# Side-chain preferences at a nanobody interface with Cmr5

An aspartate lies among an isoleucine and two tyrosines on a helix of Cmr5, the CRISPR type III-B/RAMP module-associated protein, placing a charged hydrogen-bond acceptor beside nonpolar surface. This site is the target of a 124-residue nanobody. All structures and outcomes described here are computed predictions, assessed at the interface, and none is measured.

Target sequence: MEPYNLIKESIELYDRIYRSIISKLQDEKKVSNLESSLRARSREMPSLIQEIGLIGALSYCFSKGSEYEEIIKIIEGESNKDKIKEYAKKTDAGYSIYLYILLNAINHTKLLQVEINKPYEAIKQLSINLNKTRIIERMIFPYLLQIKRLCEASLRSGEEV

Starting nanobody: QVQLVESGGGLVQAGGSLRLSCAASGRSPKPLTYGWFRQAPGKEREFVAAISLILGTTYYADSVKGRFTISRDNAKNTVYLQMNSLKPEDTAVYYCAASYRLFISTDEEDYDYWGQGTQVTVSS

Modelled complex:
């Protein structure tokens, strides 16, 4: 896979996330907690990876987020208006969405294949493949910066409402 | 719900210019692409131009390339279609459309919201 394909993959992944969950957030007088949470994670996480590594960042998102399996079902095809309305109010949904982004970014490198629905197994695989993990960490940095730019351009914040 | 309101239509002589505006309002998540479509009497609605606000790309139907320019004013949340060198064949109702897709599409079924349309009439 050529390096520029990683940037294209990041844009396509974000398009899927935006169309599957963001676009379906119900109108409220305030920006949803989900939008602001994902926006905040996108700004925070590239620096966190540089400070504590990819394994540390994955573990952080996994520990902070909840209902990851339900969120990936929605992103990958299962529309559920009641669940989306519930997630619009939750700040921890942004951690779960970012965990999904990280696991996809790892797979898009083609250096290691992890199961998107098994984040603890992905962390384990990275732990026993430290040389690949270091390479993946550097390879995905532009991917995550592109996600950050897309989030900053598309997601609402309290300052924009 | 996103509401789209077009303005700037009217009667103009061939060779003239018009600028259409599309004002977006509502408390929905931001649409990521905007397009202009048109429908002449007795014909199917056809794609004119589109812009991806996030990617910064534009795309034009062959029939309007070099004559029409799509743009956006982020401060006013408004998309424009500058129409120069107008021809009688450009006579149509022009519709603004918005989509949550990041990538431009020429397929009207890919657009989530539509304006009511504004009439453009180009006299010979």
């Amino acid at each position: 896979m050529e390096p520029y394909n990683l940037i294209k993959e990041s844009i396509e992944l974000y398009d899927r996330i935006y169309r599957s969950i963001i676009s379906k957030l119900q109108d409220e007088k305030k920006v949803s907690n989900l939008e602001s949470s994902l926006r905040a994670r996108s700004r925070e996480m590239p620096s966190l990876i540089q400070e504590i590594g990819l394994i540390g960042a994955l573990s952080y998102c996994f520990s902070k987020g909840s209902e990851y399996e339900e969120i990936i079902k929605i992103i990958e095809g299962e529309s559920n208006k009641d669940k989306i309305k519930e997630y619009a109010k939750k700040t921890d949904a942004g951690y779960s969405i970012y965990l999904y982004i990280l696991l996809n970014a790892i797979n898009h490198t083609k250096l290691l294949q992890v199961e998107i629905n098994k984040p603890y197994e992905a962390i384990k695989q990275l732990s026993i493949n430290l040389n690949k993990t270091r390479i993946i960490e550097r390879m995905i940095f532009p991917y995550l910066l592109q996600i950050k730019r897309l989030c900053e351009a598309s997601l609402r914040s309290g300052e924009e409402v | 719900q996103v509401q789209l309101v077009e303005s700037g239509g009217g009667l103009v002589q061939a060779g003239g210019s018009l600028r259409l505006s599309c004002a977006a309002s509502g408390r929905s998540p931001k649409p990521l692409t905007y397009g202009w479509f048109r429908q002449a009497p007795g014909k199917e609605r056809e794609f004119v131009a589109a812009i991806s606000l996030i990617l910064g790309t534009t795309y034009y139907a062959d029939s309007v390339k070099g004559r029409f320019t799509i743009s956006r004013d982020n401060a006013k949340n408004t998309v424009y279609l500058q129409m120069n060198s107008l021809k009688p064949e450009d006579t149509a109702v022009y519709y603004c459309a918005a989509s949550y897709r990041l990538f431009i599409s020429t397929d009207e079924e890919d657009y989530d919201y539509w304006g009511q349309g504004t009439q453009v009439t180009v006299s010979s």

Numbering runs sequentially along each chain and follows no antibody scheme. At the start, the binder's CDR3 lies against target I11, E12, D15, Y18, R19 and S23. CDR2 meets target I11, A153 and S154, while CDR1 reaches from target Y18 to the loop residues D27 and R156. Each mutant is made from, and compared with, the best design so far, called the baseline.

## CDR3 and its neighbours along the helix

The first mutant combines Y100->G and F103->L. Binder Y100 rests on target Y18 and S23, and binder F103 on target I11, E12 and D15. According to the prediction, the pair makes the binder far worse at holding the target. No reliable bound arrangement emerges, possibly because losing both rings leaves this version of CDR3 too little support.

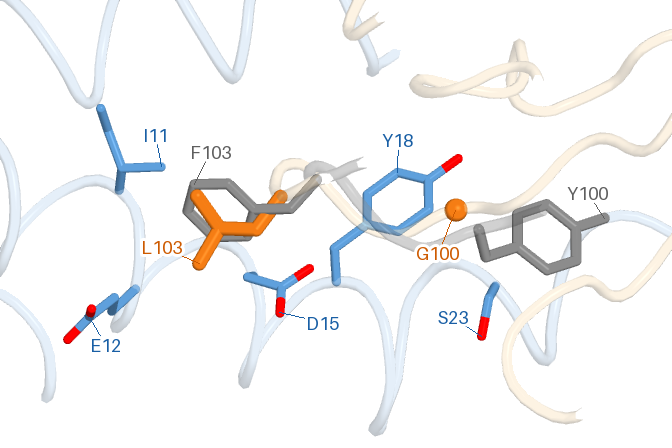
F103->L and Y100->G are shown with old side chains in gray, new ones in orange, and target I11, E12, D15, Y18 and S23 in blue. Here and below, any dashes link polar atoms that lie close in one sampled model; some don't hold up in repeat predictions, and the text doesn't count them.

The next carries L32->Y, L55->T, Y100->F and L102->G. On the target, the original residues respectively touch Y18 and S154; I11; Y18 and S23; and I11 and D15. Following these mutations, the binder is predicted to bind much more weakly. Its placement becomes uncertain. Lost leucine packing is a plausible cause, though no single mutation can be blamed.

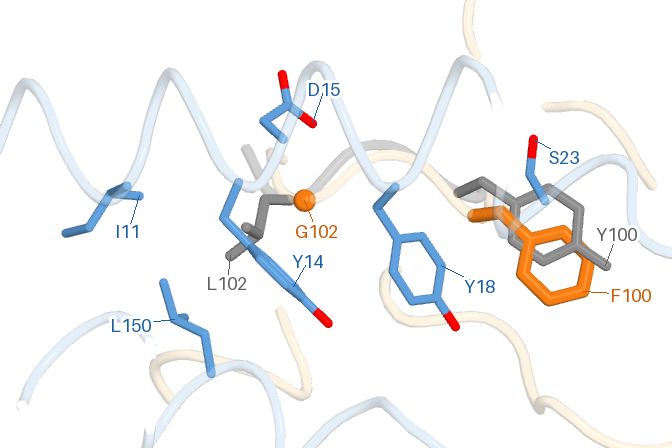
L102->G and Y100->F are overlaid on the earlier design's pose, near target I11, D15, Y18 and S23.

Another mutant brings together K30->R, S99->A, L102->I and F103->L. Binder K30 touches target R156 and hydrogen-bonds through its backbone to target Y18, while binder S99 has no stable partner. Binder L102 and F103 share target I11 and D15. The computed result is a probable gain in affinity, and all four mutations enter the baseline.

The binder shifts, setting its I102 against target Y14, D15 and Y18. Its L103 keeps the phenylalanine's partners and joins position 102 in bonding to target D15 through the backbone. Binder R30 only grazes target E160, and binder P29 and Y100 lose target I22 and Y18, respectively. A better fit around the aspartate may outweigh these losses, since a carboxylate readily accepts hydrogen bonds from successive backbone amides.

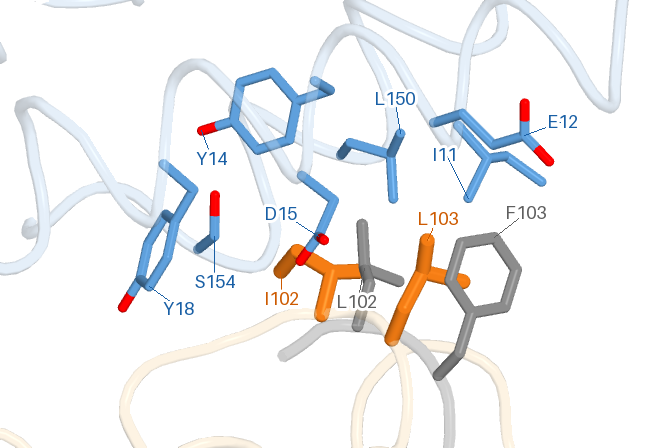
L102->I and F103->L appear with target I11, E12, Y14, D15 and Y18.

L55->E and I102->L alter the leucine on target I11 and the isoleucine on target Y14, D15 and Y18. This mutant is predicted to be a much weaker binder than the baseline. Binder E55 has no lasting contact, L102 trades target Y18 for I11 and L150, and binder L103 loses target E12 and its bond to D15. Contacts gained elsewhere, including a hydrogen bond from binder Y113 to target Q26, apparently cannot compensate. Glutamate probably suits the nonpolar target I11 poorly, although its effect is not isolated.

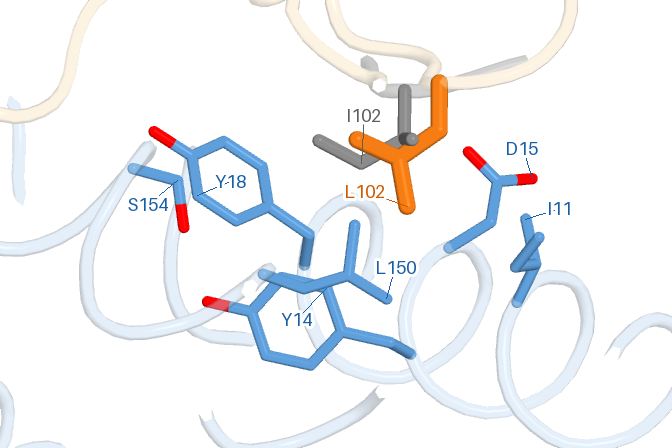
I102->L is shown among target I11, Y14, D15, Y18 and L150.

T33->V changes a residue with no regular target contact, and Y100->G removes a ring now lying on target S23 and Q26. Modelled together, they appear to enhance binding, and both are carried forward. Binder V33 still has no stable partner, and G100 merely brushes target Y18, R19 and S23, so the contacts do not explain the gain. The baseline now includes both mutations of the first mutant, suggesting that their effect depends on the surrounding sequence.

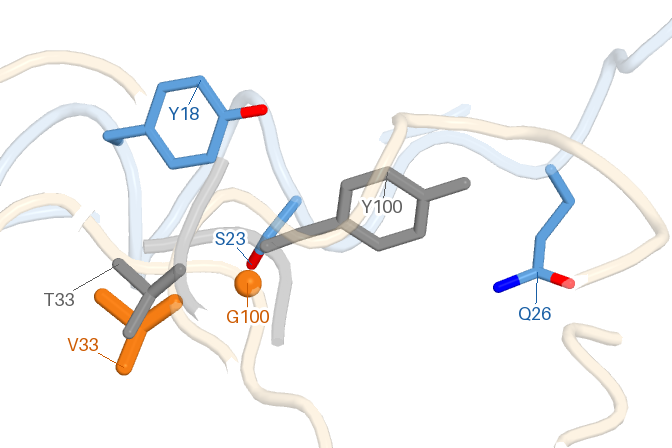
Y100->G and T33->V are drawn with target Y18, S23 and Q26.

G100->Y and I102->L restore two starting residues, replacing the lightly engaged glycine and the isoleucine on target Y14, D15 and Y18. The mutant is expected to bind the target less well. Binder Y100 meets target Y18 and S23, while binder L102 keeps the isoleucine's partners and adds target L150. The extra contacts offer no explanation for the loss.

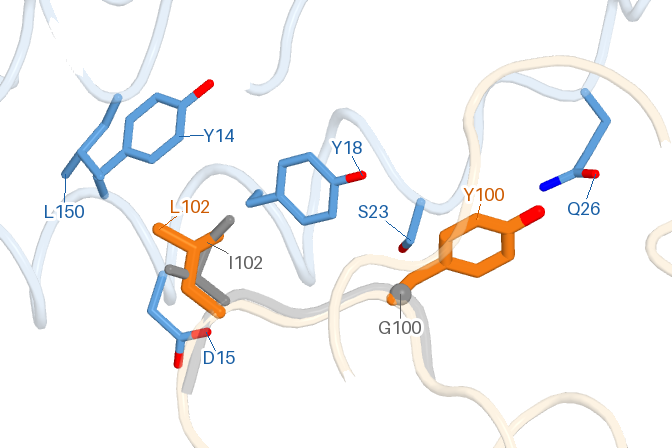
I102->L and G100->Y are shown beside target Y14, D15, Y18, S23 and L150.

## CDR1 at the target loop and CDR3 at the helix

R27->H and R30->W replace two arginines. In the current baseline, the first touches target E28, and the second bonds through its backbone to target Y18 while lying near the like-charged target R156. By the prediction, the binder is about as good at holding the target as before, and the baseline stands. Binder H27 contacts target D27, E28 and K29 and hydrogen-bonds to the D27 backbone, whereas W30 finds no steady partner. Binder P29 and I54 gain target R156 and L150, respectively. Gains and losses may roughly cancel.

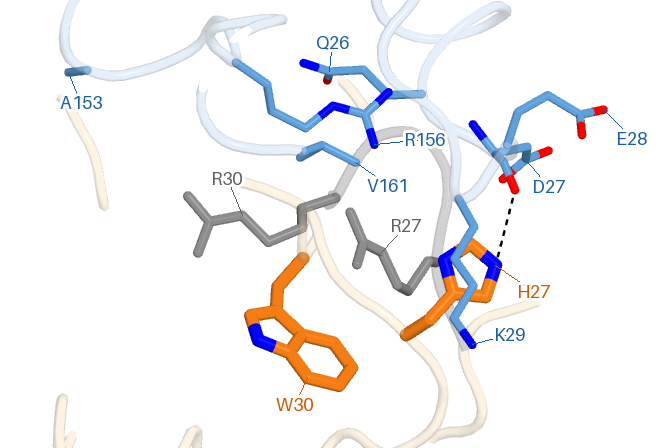
R27->H and R30->W appear with target D27, E28, K29 and R156.

P29->Y replaces a proline on target S23, and L103->H a leucine on target I11, E12 and D15. After these mutations, computed binding is far weaker. Binder Y29 makes no persistent contact, but H103 retains the leucine's partners and backbone bond. The polar imidazole may cover target I11 less well, or CDR1 may tolerate tyrosine poorly; the contacts do not decide.

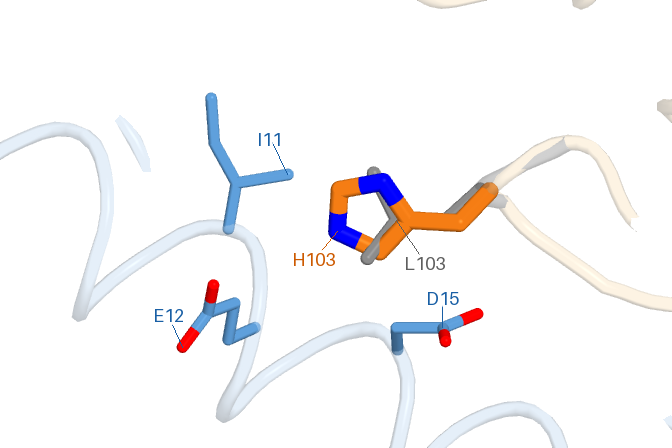
L103->H is shown against target I11, E12 and D15.

L32->F and I102->K change two residues that share target Y18, the latter also touching target Y14 and D15. The modelling points to a large loss in affinity. No dependable pose is found, perhaps because lysine brings a charge that is costly to bury beside the tyrosines, though phenylalanine could also crowd the site.

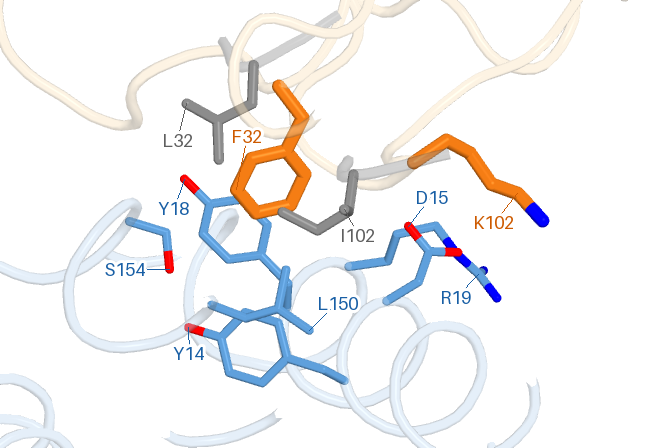
I102->K and L32->F are superimposed on the earlier design's pose, near target Y14, D15 and Y18.

I102->K is next paired with S28->L, at a serine that only skims target Q26, D27 and E28. This mutant is a far weaker predicted binder than the baseline and has no well-defined placement. Lysine is common to both mutants and is the likelier cause, despite the opposite charge of target D15 nearby.

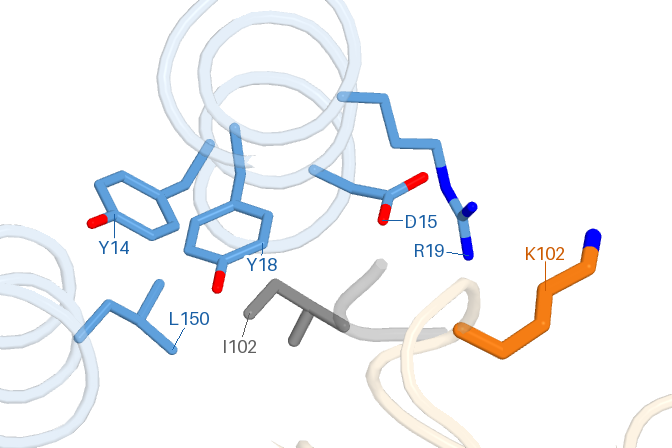
I102->K is drawn with target Y14, D15, Y18, R19 and L150.

R27->S and S28->I change residues at the target loop around E28. They come with L32->R, at a contact with target Y18, and R101->L, at a contact with the like-charged target R19. In the model, the combination appears to impair binding severely. The complex is not confidently placed. Any relief of charge repulsion may be outweighed by losing the leucine on target Y18.

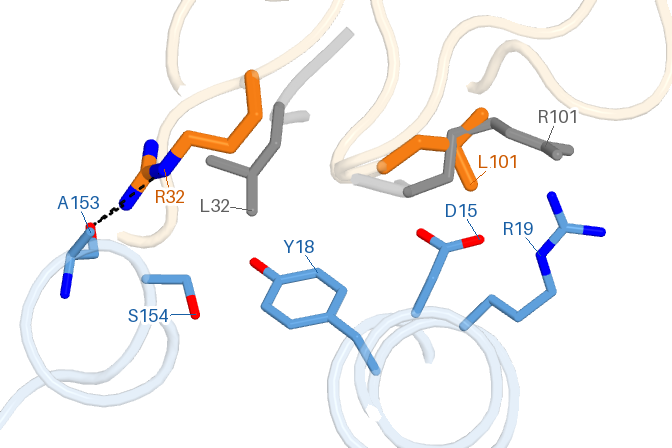
L32->R and R101->L are shown near target D15, Y18 and R19.

## The surface around target I11 and D15, and its flanks

I102->L and L103->W alter the neighbours that together cover target I11, E12, Y14, D15 and Y18. The mutant is expected to bind far worse. Binder L102 adds target L150, but binder W103 loses target E12 and the backbone bond to D15. The bulky indole may hold the backbone away from the aspartate.

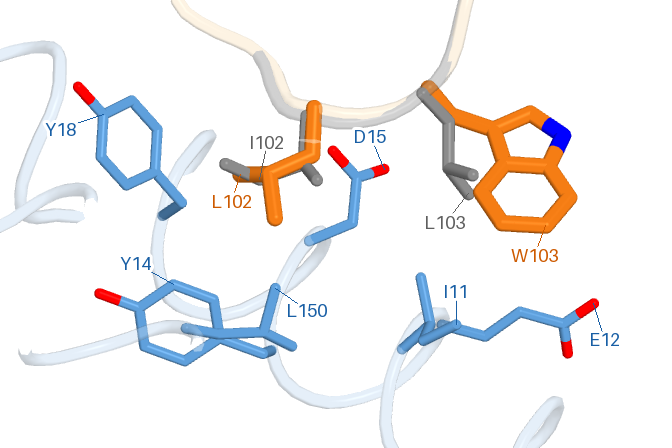
I102->L and L103->W appear with target I11, E12, Y14, D15, Y18 and L150.

R27->K and S28->A, at the target loop around E28, accompany L32->F and I54->D, whose original side chains rest on target Y18 and A153, respectively. According to the prediction, these make the binder much worse at holding the target. No credible pose results. Aspartate is a poor chemical match for target A153, and binder F32 has appeared in a large loss before, so either may contribute.

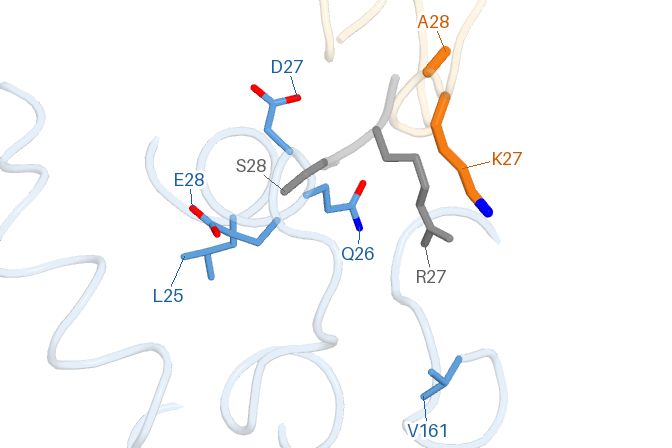
R27->K and S28->A are shown beside target L25, Q26, D27 and E28.

I102->V shortens the side chain on target Y14, D15 and Y18, while L103->F enlarges the one on target I11, E12 and D15. Following these mutations, predicted binding is weaker. Both backbone bonds survive and binder F103 keeps the leucine's partners, but V102 no longer reaches target Y18. That lost packing is a reasonable, though unisolated, explanation.

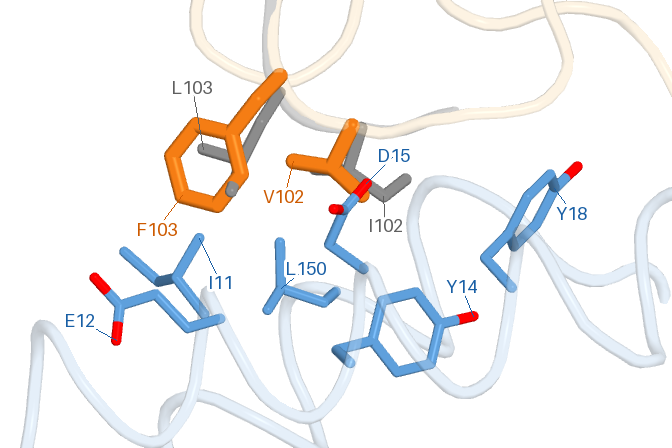
I102->V and L103->F are drawn with target I11, E12, Y14, D15 and Y18.

R27->N, S28->R and P29->K rewrite the CDR1 stretch facing target S23 and the E28 loop, and R101->Y replaces the arginine on target R19. The computation indicates a probable large loss in affinity. With no trustworthy arrangement to inspect, the cause remains open, although both mutants lacking binder R101 fare badly.

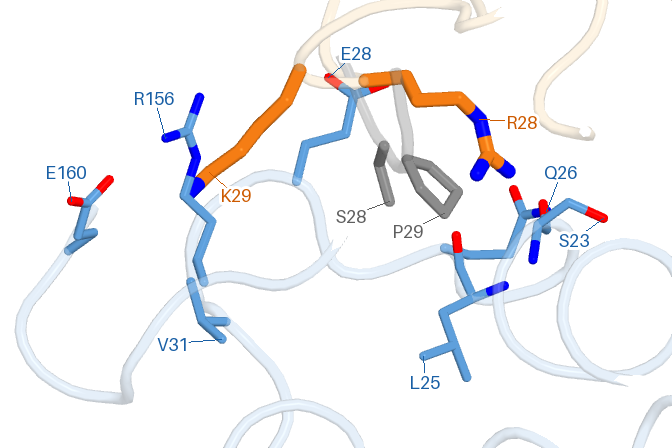
S28->R and P29->K are laid onto the earlier design's pose, near target S23, Q26, E28 and R156.

L55->V trims the residue on target I11, and I102->Q places an amide where isoleucine meets target Y14, D15 and Y18. The mutant is modelled as a far weaker binder than the baseline. Its position is unresolved. The result fits a need for nonpolar bulk at binder position 102, though the shorter valine may also matter.

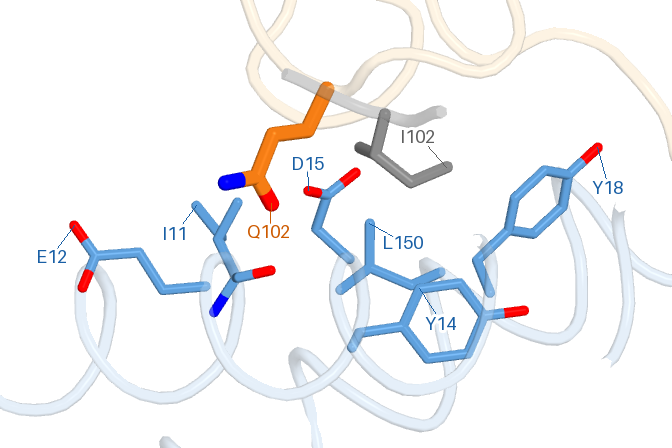
I102->Q is shown among target I11, Y14, D15, Y18 and L150.

P29->M and L103->I replace the proline on target S23 and the leucine on target I11, E12 and D15. As modelled, they appear to enhance binding, and both join the baseline. Binder M29 has no consistent contact, and I103 preserves the leucine's partners and backbone bond. Elsewhere, binder S28 settles on target D27 and binder R30 on target L25. The gain could reflect an adjusted CDR1, a closer fit of isoleucine, or both.

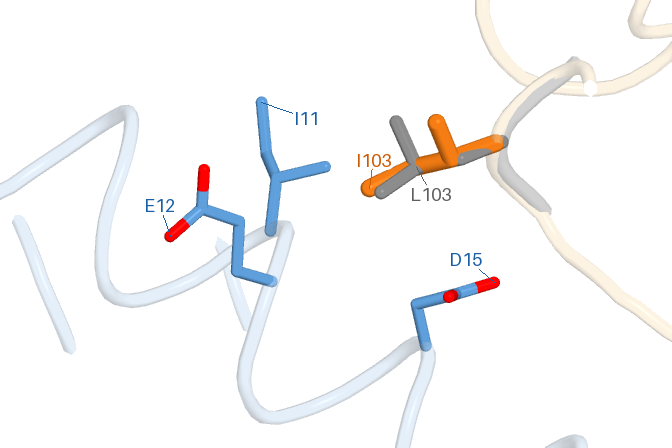
L103->I appears against target I11, E12 and D15.

## The interface as a whole

This last mutant is the best design overall, with predicted binding far better than at the start. It carries P29->M, K30->R, T33->V, S99->A, Y100->G, L102->I and F103->I.

Final nanobody: QVQLVESGGGLVQAGGSLRLSCAASGRSMRPLVYGWFRQAPGKEREFVAAISLILGTTYYADSVKGRFTISRDNAKNTVYLQMNSLKPEDTAVYYCAAAGRIIISTDEEDYDYWGQGTQVTVSS

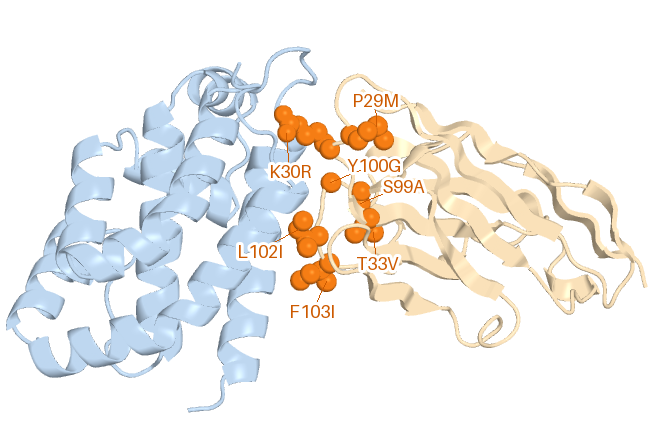
The final complex is shown with the target in pale blue, the binder in pale orange, and side chains that differ from the start as orange spheres.

The predictions favor a binder whose backbone at positions 102 and 103 hydrogen-bonds to target D15, with medium-sized aliphatic side chains at both. The best design uses isoleucines, one covering target Y14 and Y18 and the other target I11 and E12. Around them, nonpolar binder L32, I54 and L55 rest on target Y18, A153 and I11, respectively. Binder R101 forms a salt bridge with target D15, and binder R30 with target E35, although each lies near a target arginine. Glycine at binder position 100 is favored only in the context of the remodelled loops.

Because every mutant combines mutations, the cautions are inferences. The predictions disfavor charged, polar or smaller residues at binder position 102, rings at 103, bulkier residues at 32, acids at 54 or 55, and replacement of binder R101. They also show that additional contacts alone need not improve a design against this surface.